The target is a bacterial alcohol dehydrogenase-like N-terminal domain-containing protein.

Target sequence: MMLAAVLEAKWEPKKEYNLSEFENNNKKARAGSEVWRFPQLKIKEVSLPRIKDNQVLIKIKDCGICGSDMHICESKEDGYINYPGYTKFPIIIGHEFSGIVVERGSKVKDLDVGDMIVGDNMIWCGKCIACRNGFPTHCKNLEEFGFTLNGAFAEYIAINTKYC

Starting minibinder: QELEERMAKKYPEGITIRAIDKDGNEFEVEGKPESFPELVKKLSKSPGFTVFINIEELKNKEEWEDALLFAMHIIRRVEEAKKELQ

In silico complex, binder last:
Amino acid sequence: MMLAAVLEAKWEPKKEYNLSEFENNNKKARAGSEVWRFPQLKIKEVSLPRIKDNQVLIKIKDCGICGSDMHICESKEDGYINYPGYTKFPIIIGHEFSGIVVERGSKVKDLDVGDMIVGDNMIWCGKCIACRNGFPTHCKNLEEFGFTLNGAFAEYIAINTKYC
Amino acid sequence: QELEERMAKKYPEGITIRAIDKDGNEFEVEGKPESFPELVKKLSKSPGFTVFINIEELKNKEEWEDALLFAMHIIRRVEEAKKELQ
Repeated sequence: MMLAAVLEAKWEPKKEYNLSEFENNNKKARAGSEVWRFPQLKIKEVSLPRIKDNQVLIKIKDCGICGSDMHICESKEDGYINYPGYTKFPIIIGHEFSGIVVERGSKVKDLDVGDMIVGDNMIWCGKCIACRNGFPTHCKNLEEFGFTLNGAFAEYIAINTKYC
Repeated sequence: QELEERMAKKYPEGITIRAIDKDGNEFEVEGKPESFPELVKKLSKSPGFTVFINIEELKNKEEWEDALLFAMHIIRRVEEAKKELQ
């Protein structure tokens, strides 16, 4: 078990939001401020991440909090979250961090236990046209720590080290 | 504000928190109420910043909650200050 800052919210898409079948089935929408309501942030005990063979487990030293972390945790008077971007709940917040590798998956070759890691919020697939042309911020499969993947405001984080 | 005074009283040495702007300038965040307006003023001039919390130094759930609440408070105070400059 570990401590983590866990954010929960209610899935309640606005009628005017053009919700795709994929978004609804996965509860993962491009405009979080149009679909997620009544955010609740709590420090909770959660299970330690179990890493996949292409991941490392990082023991967090520092976690960064910025305006977008605050906006996803707060709401307007109608209860919808202030963050308008891509979101999924429940989620551990925090997308900037530093830490030490404490465990690595069997396929991880470019990192060792004891390595210092700094991380930033975005994970791109490496396979789509945008990624292969050097524009990862336009990735069709973009993921972000603390918004669509569990983030770094926790004792540990599991991260994928490769998308090749 | 009331939170700033409570944090200063509860953590007289401060919680180890750093604000880092997009240019890499570091600002130490002390728990003293009198230092807070100067910090807010400096950060409000930056296009952006991140508040870093030393997770390893947090000993229990209460400290985790306090550190998170205070980091959010710093960000909110700076956003309010930026609005008043408009």

All structures and binding outcomes here are computational predictions, and none has been measured.

## Variant 1

Q: True or false: V51→I/F52→Y/K61→E is predicted to outperform the starting design in binding the target.

A: False, the two tie. Binder I51 keeps the backbone hydrogen bond to target I65, which needs no particular side chain. Y52 trades packing on target C63 and E96 for a hydrogen bond to E96. Binder E61 adds contact with target L3 but brings a negative charge near target E45. Gains and losses may cancel, and the starting design remains the current lead.

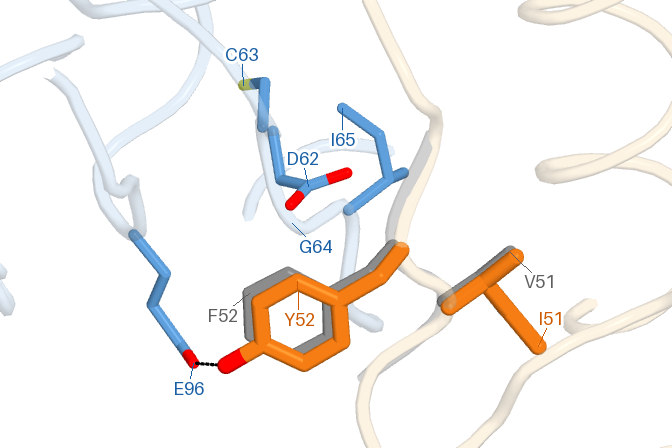
F52→Y and V51→I beside target C63, G64, I65 and E96, with old side chains gray, new ones orange and target residues blue. The close-ups each come from a single predicted structure, whose polar contacts are dashed; a bond that most other predictions lack is treated as absent in the text.

## Variant 2

Q: Does F52→L/E56→D/L68→E make the binder less effective in the prediction?

A: No, about equally effective. The smaller L52 only grazes target C63 and G64, while D56 keeps the salt bridge to target K61 and adds a backbone hydrogen bond. E68 still rests on target L41 and F153, an unpromising setting for a charge, yet no net penalty appears. The mutations are dropped.

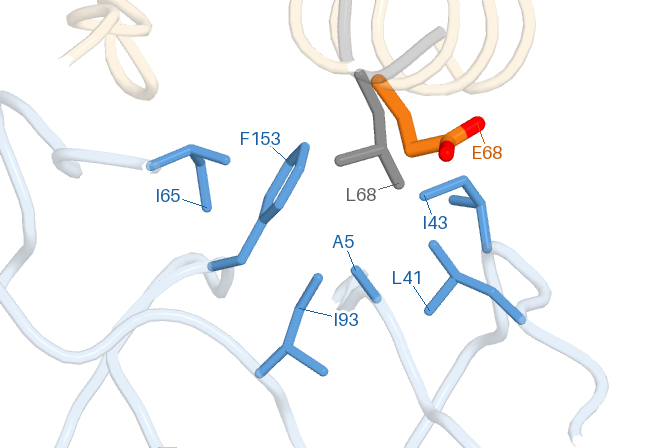
L68→E among target L41, I65, I93 and F153.

## Variant 3

Q: Is the predicted binding of E56→R/E65→Q/M72→F stronger or weaker?

A: Stronger. In the binder's third helix, F72 keeps methionine's contacts with target I65, D69 and M70 and also reaches L41 and C73. Loop residue R56 exchanges the salt bridge with target K61 for a hydrogen bond to the target's I60 backbone, and Q65 eases away from target I43. An aromatic ring filling a largely nonpolar patch is a plausible cause, though no mutation is tested alone. This becomes the current lead.

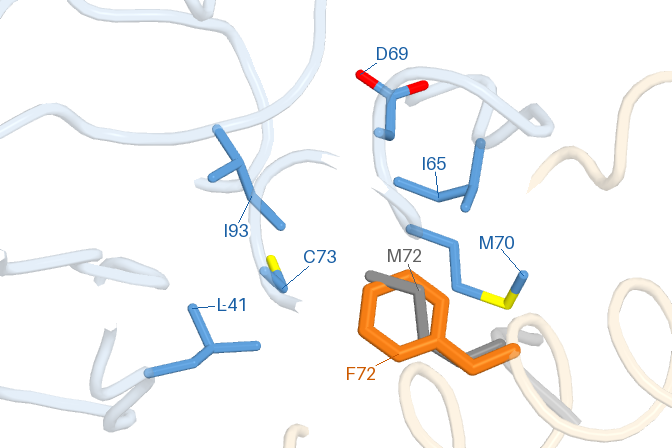
M72→F beside target L41, I65, D69, M70 and C73.

## Variant 4

Q: Is E2→S/K61→P/E63→Q expected to let the binder engage the target more strongly?

A: Yes, more strongly. Binder P61 packs on target L3 and I43 just as lysine did, and positions 2 and 63 make no lasting contact before or after. Elsewhere, binder R18 gains a salt bridge to target D62. Proline may steady the start of the third helix, but the contacts explain little. All three mutations carry forward into the current lead.

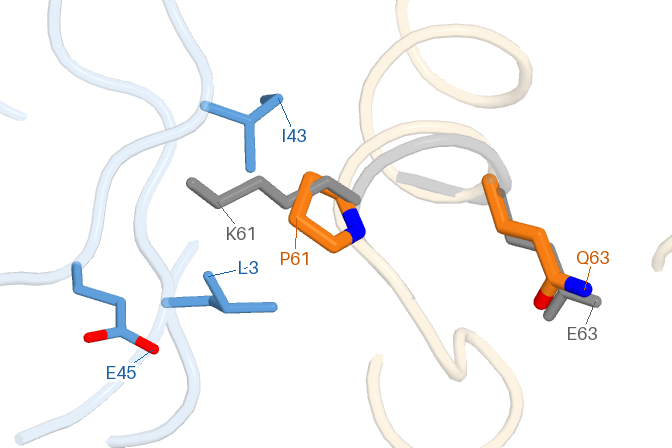
K61→P and E63→Q near target L3, I43 and E45.

## Variant 5

Q: True or false: V51→W/R56→E/Q65→V should beat the current lead in modelled binding.

A: False, it falls far behind and is discarded. E56 swaps hydrogen bonds to the backbone of target K59 and I60 for a salt bridge to target K61, and V65 remains marginal at target I43. W51 keeps its backbone bond, but binder T50 and A71 lose target I65, and binder L68 loses target L41. Tryptophan's bulk may disturb the seating of strand and helix.

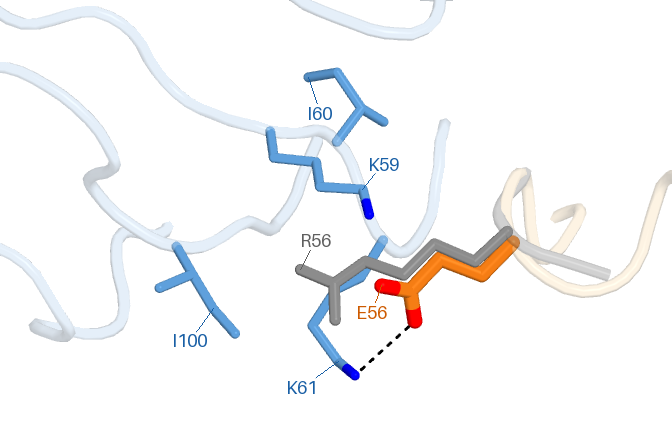
R56→E beside target K59, I60 and K61.

## Variant 6

Q: Does I53→M/L58→F/E79→D reduce the binder's predicted effectiveness?

A: Yes, so the current lead stays. M53 retains the backbone bond to target C63 and adds packing on target I65, but binder I55 comes off C63. F58, like leucine, only brushes target F153. The shorter D79 loses the hydrogen bond to target H71. Either loss could contribute, as could replacing a strand-favoring isoleucine with flexible methionine.

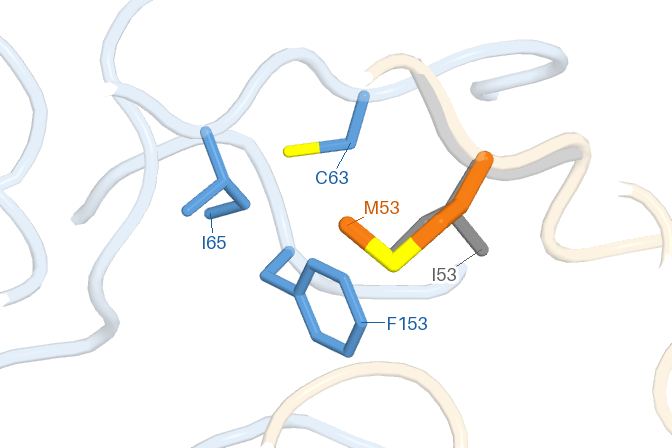
I53→M beside target C63, I65 and F153.

## Variant 7

Q: Which word fits the computed binding of V51→I/I55→V/F72→Y, stronger or weaker?

A: Weaker, and it is set aside. I51 preserves its backbone bond, but V55, one carbon shorter than isoleucine, no longer reaches target C63. Y72 gains a hydrogen bond to the target's D69 backbone while losing target L41. The new polar contact apparently fails to repay the lost nonpolar packing.

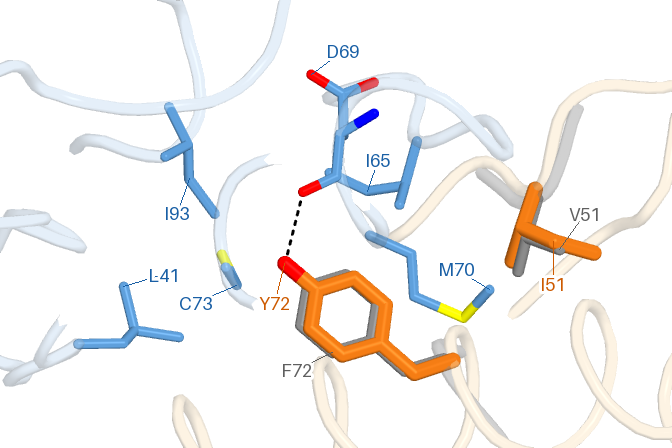
F72→Y and V51→I near target L41, I65, D69, M70 and C73.

## Variant 8

Q: Will R18→W/R56→Y/A71→V strengthen the modelled binding?

A: No, it stays about the same. W18 packs on target D62 in place of a salt bridge. Y56 lies along target K59, I60 and K61 without arginine's hydrogen bonds, and V71 touches target I65 as alanine did. Packing seems able to substitute for these polar links, but the current lead is unchanged.

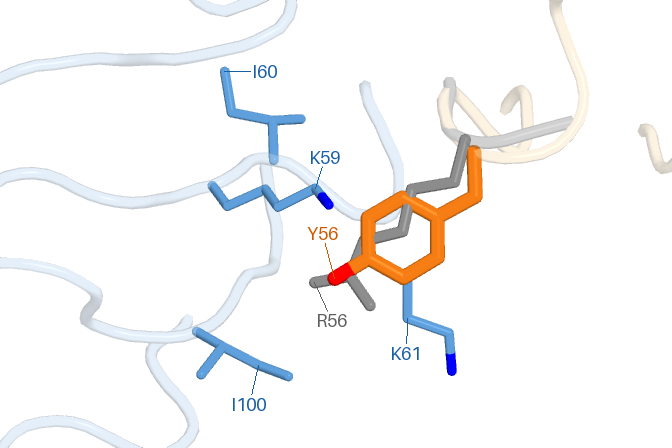
R56→Y beside target K59, I60 and K61.

## Variant 9

Q: True or false: I55→N/W64→I/I75→S is expected to outperform the current lead.

A: False, it does far worse and is dropped. No reliable bound arrangement emerges, so only the old contacts can guide us. Binder I55 sat on target I60, C63 and F153, binder W64 spanned target L3, A4, I43 and F153 to E155, and binder I75 covered target I65, C66 and M70. Shrinking or polarizing these side chains together probably removes too much hydrophobic surface.

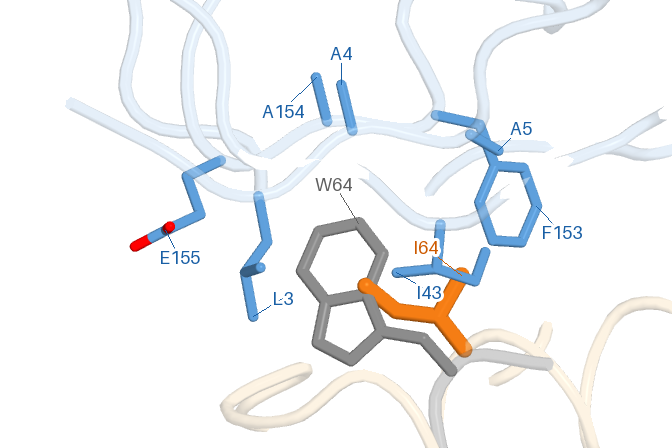
W64→I with target L3, A4, I43, F153, A154 and E155.

## Variant 10

Q: Is R56→E/R76→Y/E79→Q predicted to make the binder less effective?

A: No, about equally effective, so the current lead stands. E56 again pairs with target K61. Y76 gives up the salt bridge to target E74, and Q79 the hydrogen bond to target H71, leaving both with only glancing contact. These polar links look dispensable, and R56→E alone is unlikely to explain variant 5.

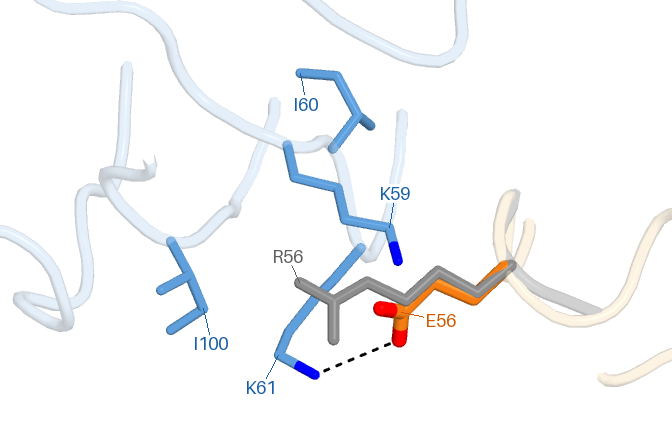
R56→E near target K59, I60, K61 and I100.

## Variant 11

Q: Stronger or weaker: what is the prediction for I55→V/L58→P/P61→V?

A: Weaker, and it goes no further. V55 again misses target C63, P58 loses the light touch on target F153, and binder V61 keeps target I43 but loses L3. Binder R56 finds a salt bridge to target E155, which apparently cannot offset the thinner packing.

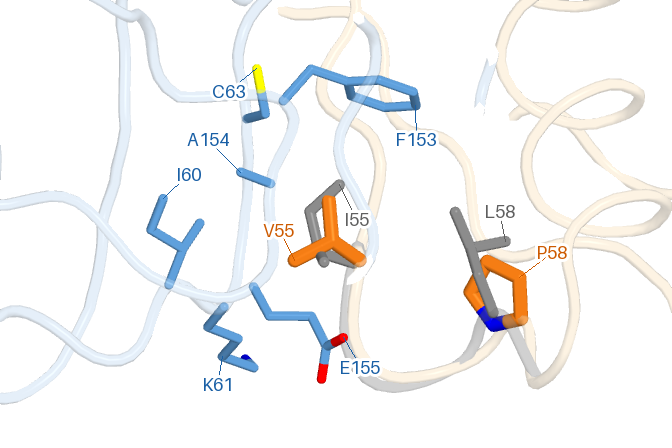
I55→V and L58→P near target I60, K61, C63 and F153.

## Variant 12

Q: Is N54→E/P61→F/E79→Y predicted to tighten the binder's hold?

A: No, it loosens it, and the current lead remains. Where asparagine made only slight contact, E54 puts a negative charge near target D62, a likely repulsion. Binder F61 loses target L3, and Y79 exchanges the bond to target H71 for packing on target G67 and M70. Binder L68 and A71 also leave target I65, suggesting a shifted helix.

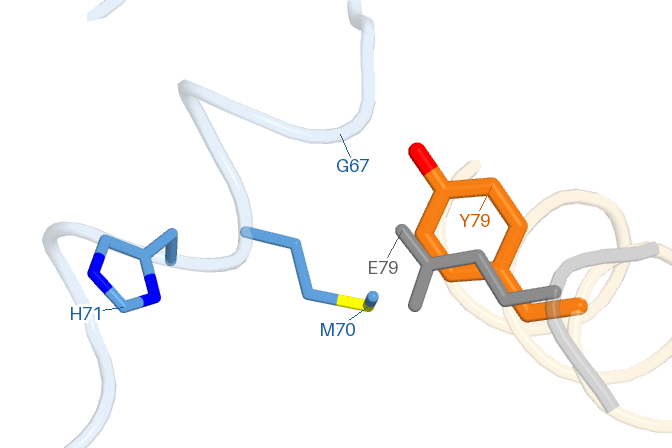
E79→Y beside target G67, M70 and H71.

## Variant 13

Q: True or false: V51→W/R56→W/E79→N improves on the current lead's computed binding.

A: False, it underperforms and is not kept. W56 packs broadly on target K59, I60, K61 and I100, and W51 adds packing on target I65, while N79 loses target H71. As in variant 5, tryptophan at 51 coincides with binder T50 and A71 leaving target I65. Added bulk there may displace useful contacts.

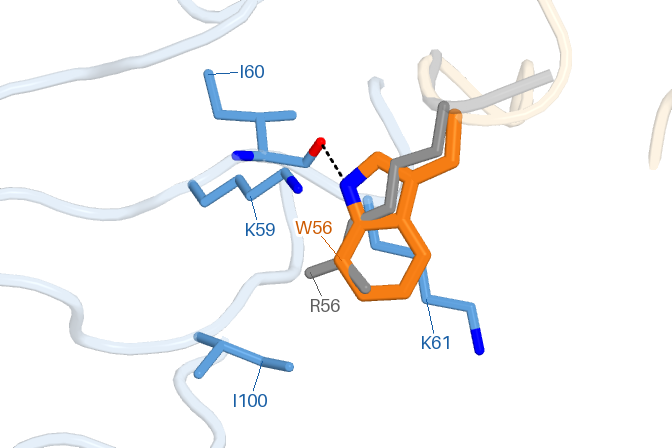
R56→W beside target K59, I60, K61 and I100.

## Variant 14

Q: Does P61→L/F72→W/R76→Q leave the binder less effective in the model?

A: Yes, far less, so it is discarded. Binder L61 loses target L3, and Q76 loses the salt bridge to target E74. W72 keeps most of phenylalanine's partners but loses target I65, as does binder L68. Since variant 10 tolerates losing that salt bridge, an oversized ring at 72 and the missing proline are the likelier causes.

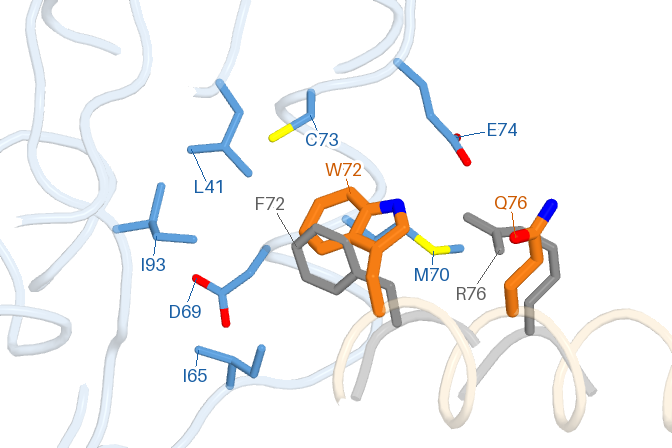
F72→W and R76→Q near target L41, I65, M70, C73 and E74.

## Variant 15

Q: Should F49→L/F52→N/Q65→N give stronger or weaker predicted binding?

A: Weaker, leaving the current lead in place. Binder L49 and N65 stay peripheral. N52 abandons packing on target C63 and G64 to hydrogen-bond with target D62, and binder R18 switches its salt bridge from D62 to target E96. Binder T50 loses target I65 and E96. A small polar residue at 52 may cover the target's strand poorly.

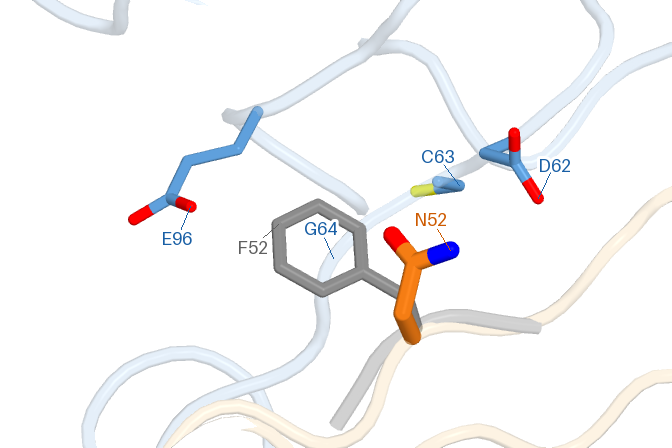
F52→N beside target D62, C63, G64 and E96.

## Variant 16

Q: Will P61→L/W64→Y/A71→R let the binder engage more strongly in the prediction?

A: No, far less strongly, and it is dropped. Binder L61 loses target L3, and the smaller Y64 loses target A4 and A154. R71, much longer than alanine, reaches target D62 and hydrogen-bonds to the target's C63 backbone, while binder I53 loses its own backbone bond to C63. Arginine may be intruding on the strand pairing.

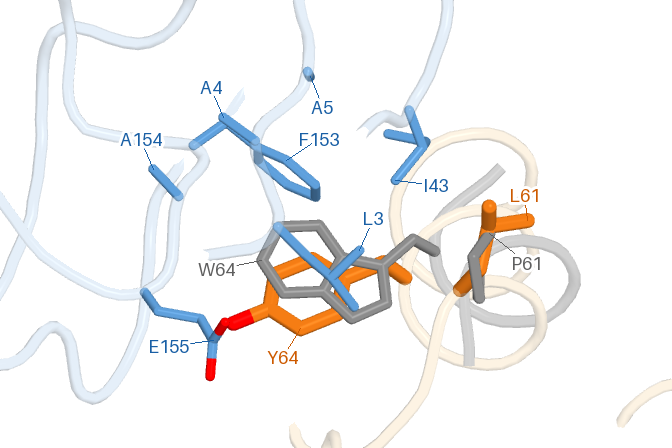
W64→Y and P61→L near target L3, A4, I43, F153 and A154.

## Variant 17

Q: True or false: R18→E/N60→Q/E79→S outperforms the current lead in predicted binding.

A: False, they tie, and the current lead is retained. Binder E18 loses the salt bridge to target D62, Q60 a faint contact with target L3, and S79 the hydrogen bond to target H71. These links seem to contribute little, perhaps because water satisfies polar groups at the rim just as well.

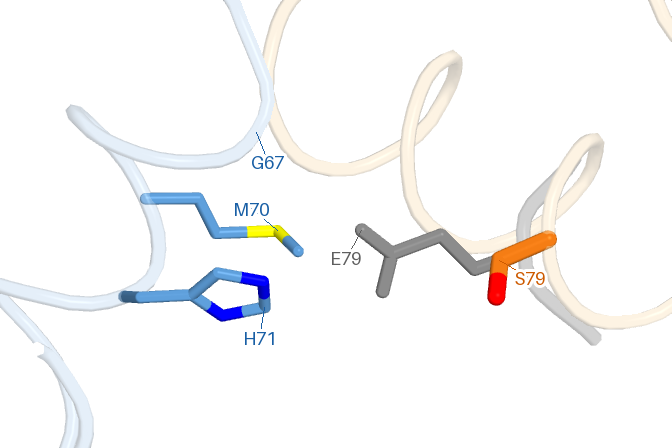
E79→S near target G67, M70 and H71.

## Variant 18

Q: Is I55→V/R56→K/I75→S expected to make the binder less effective?

A: Yes, and it is not adopted. V55 once more loses target C63, and K56 packs on target K61 without arginine's backbone hydrogen bonds. S75 keeps target M70 but loses I65 and C66. Because position 56 tolerates other changes, the two shortened isoleucines are the likelier culprits.

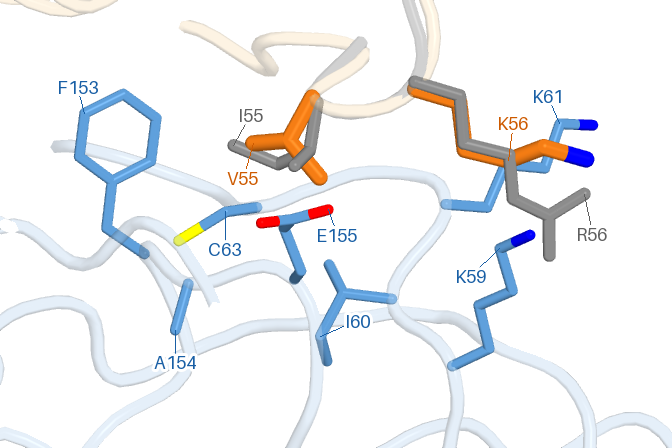
I55→V and R56→K near target K59, I60, K61, C63 and F153.

## What the target wants

The best design is variant 4, which carries E2→S/E56→R/K61→P/E63→Q/E65→Q/M72→F and is predicted to bind far better than the start.

Final sequence: QSLEERMAKKYPEGITIRAIDKDGNEFEVEGKPESFPELVKKLSKSPGFTVFINIRELKNPEQWQDALLFAFHIIRRVEEAKKELQ

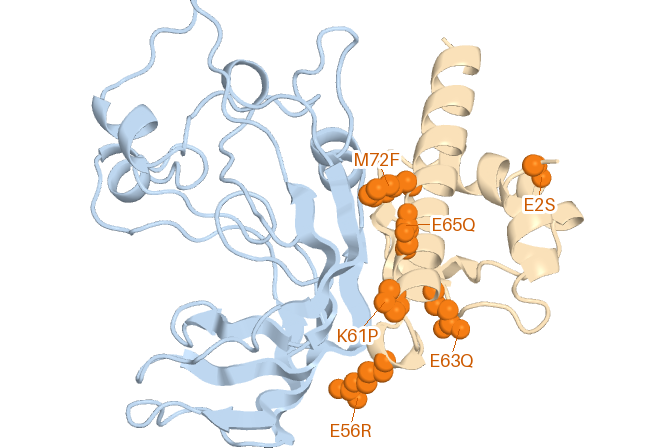
The final complex, with the target pale blue, the binder pale orange and side chains that differ from the start as orange spheres.

The predictions favor a binder whose third strand and following loop pair with the target's backbone, through binder V51, I53 and I55 against target I65, C63 and K61. They favor a modest side chain at binder 51, an aromatic or nonpolar one at 52, and isoleucine at 55 to reach target C63.

Along the binder's third helix, they favor proline at 61 against target L3 and I43, tryptophan at 64 beside target F153, a small residue at 71, and phenylalanine at 72 with isoleucine at 75 over target I65 and M70. Binder positions 18, 56, 76 and 79 appear more forgiving.

With the caution that mutations always came in groups, the predictions argue against tryptophan at binder 51 or 72, arginine at 71, an acid at 54 near target D62, and shrinking 55, 64 or 75. Well-fitted nonpolar packing around intact strand pairing appears to matter more than extra salt bridges.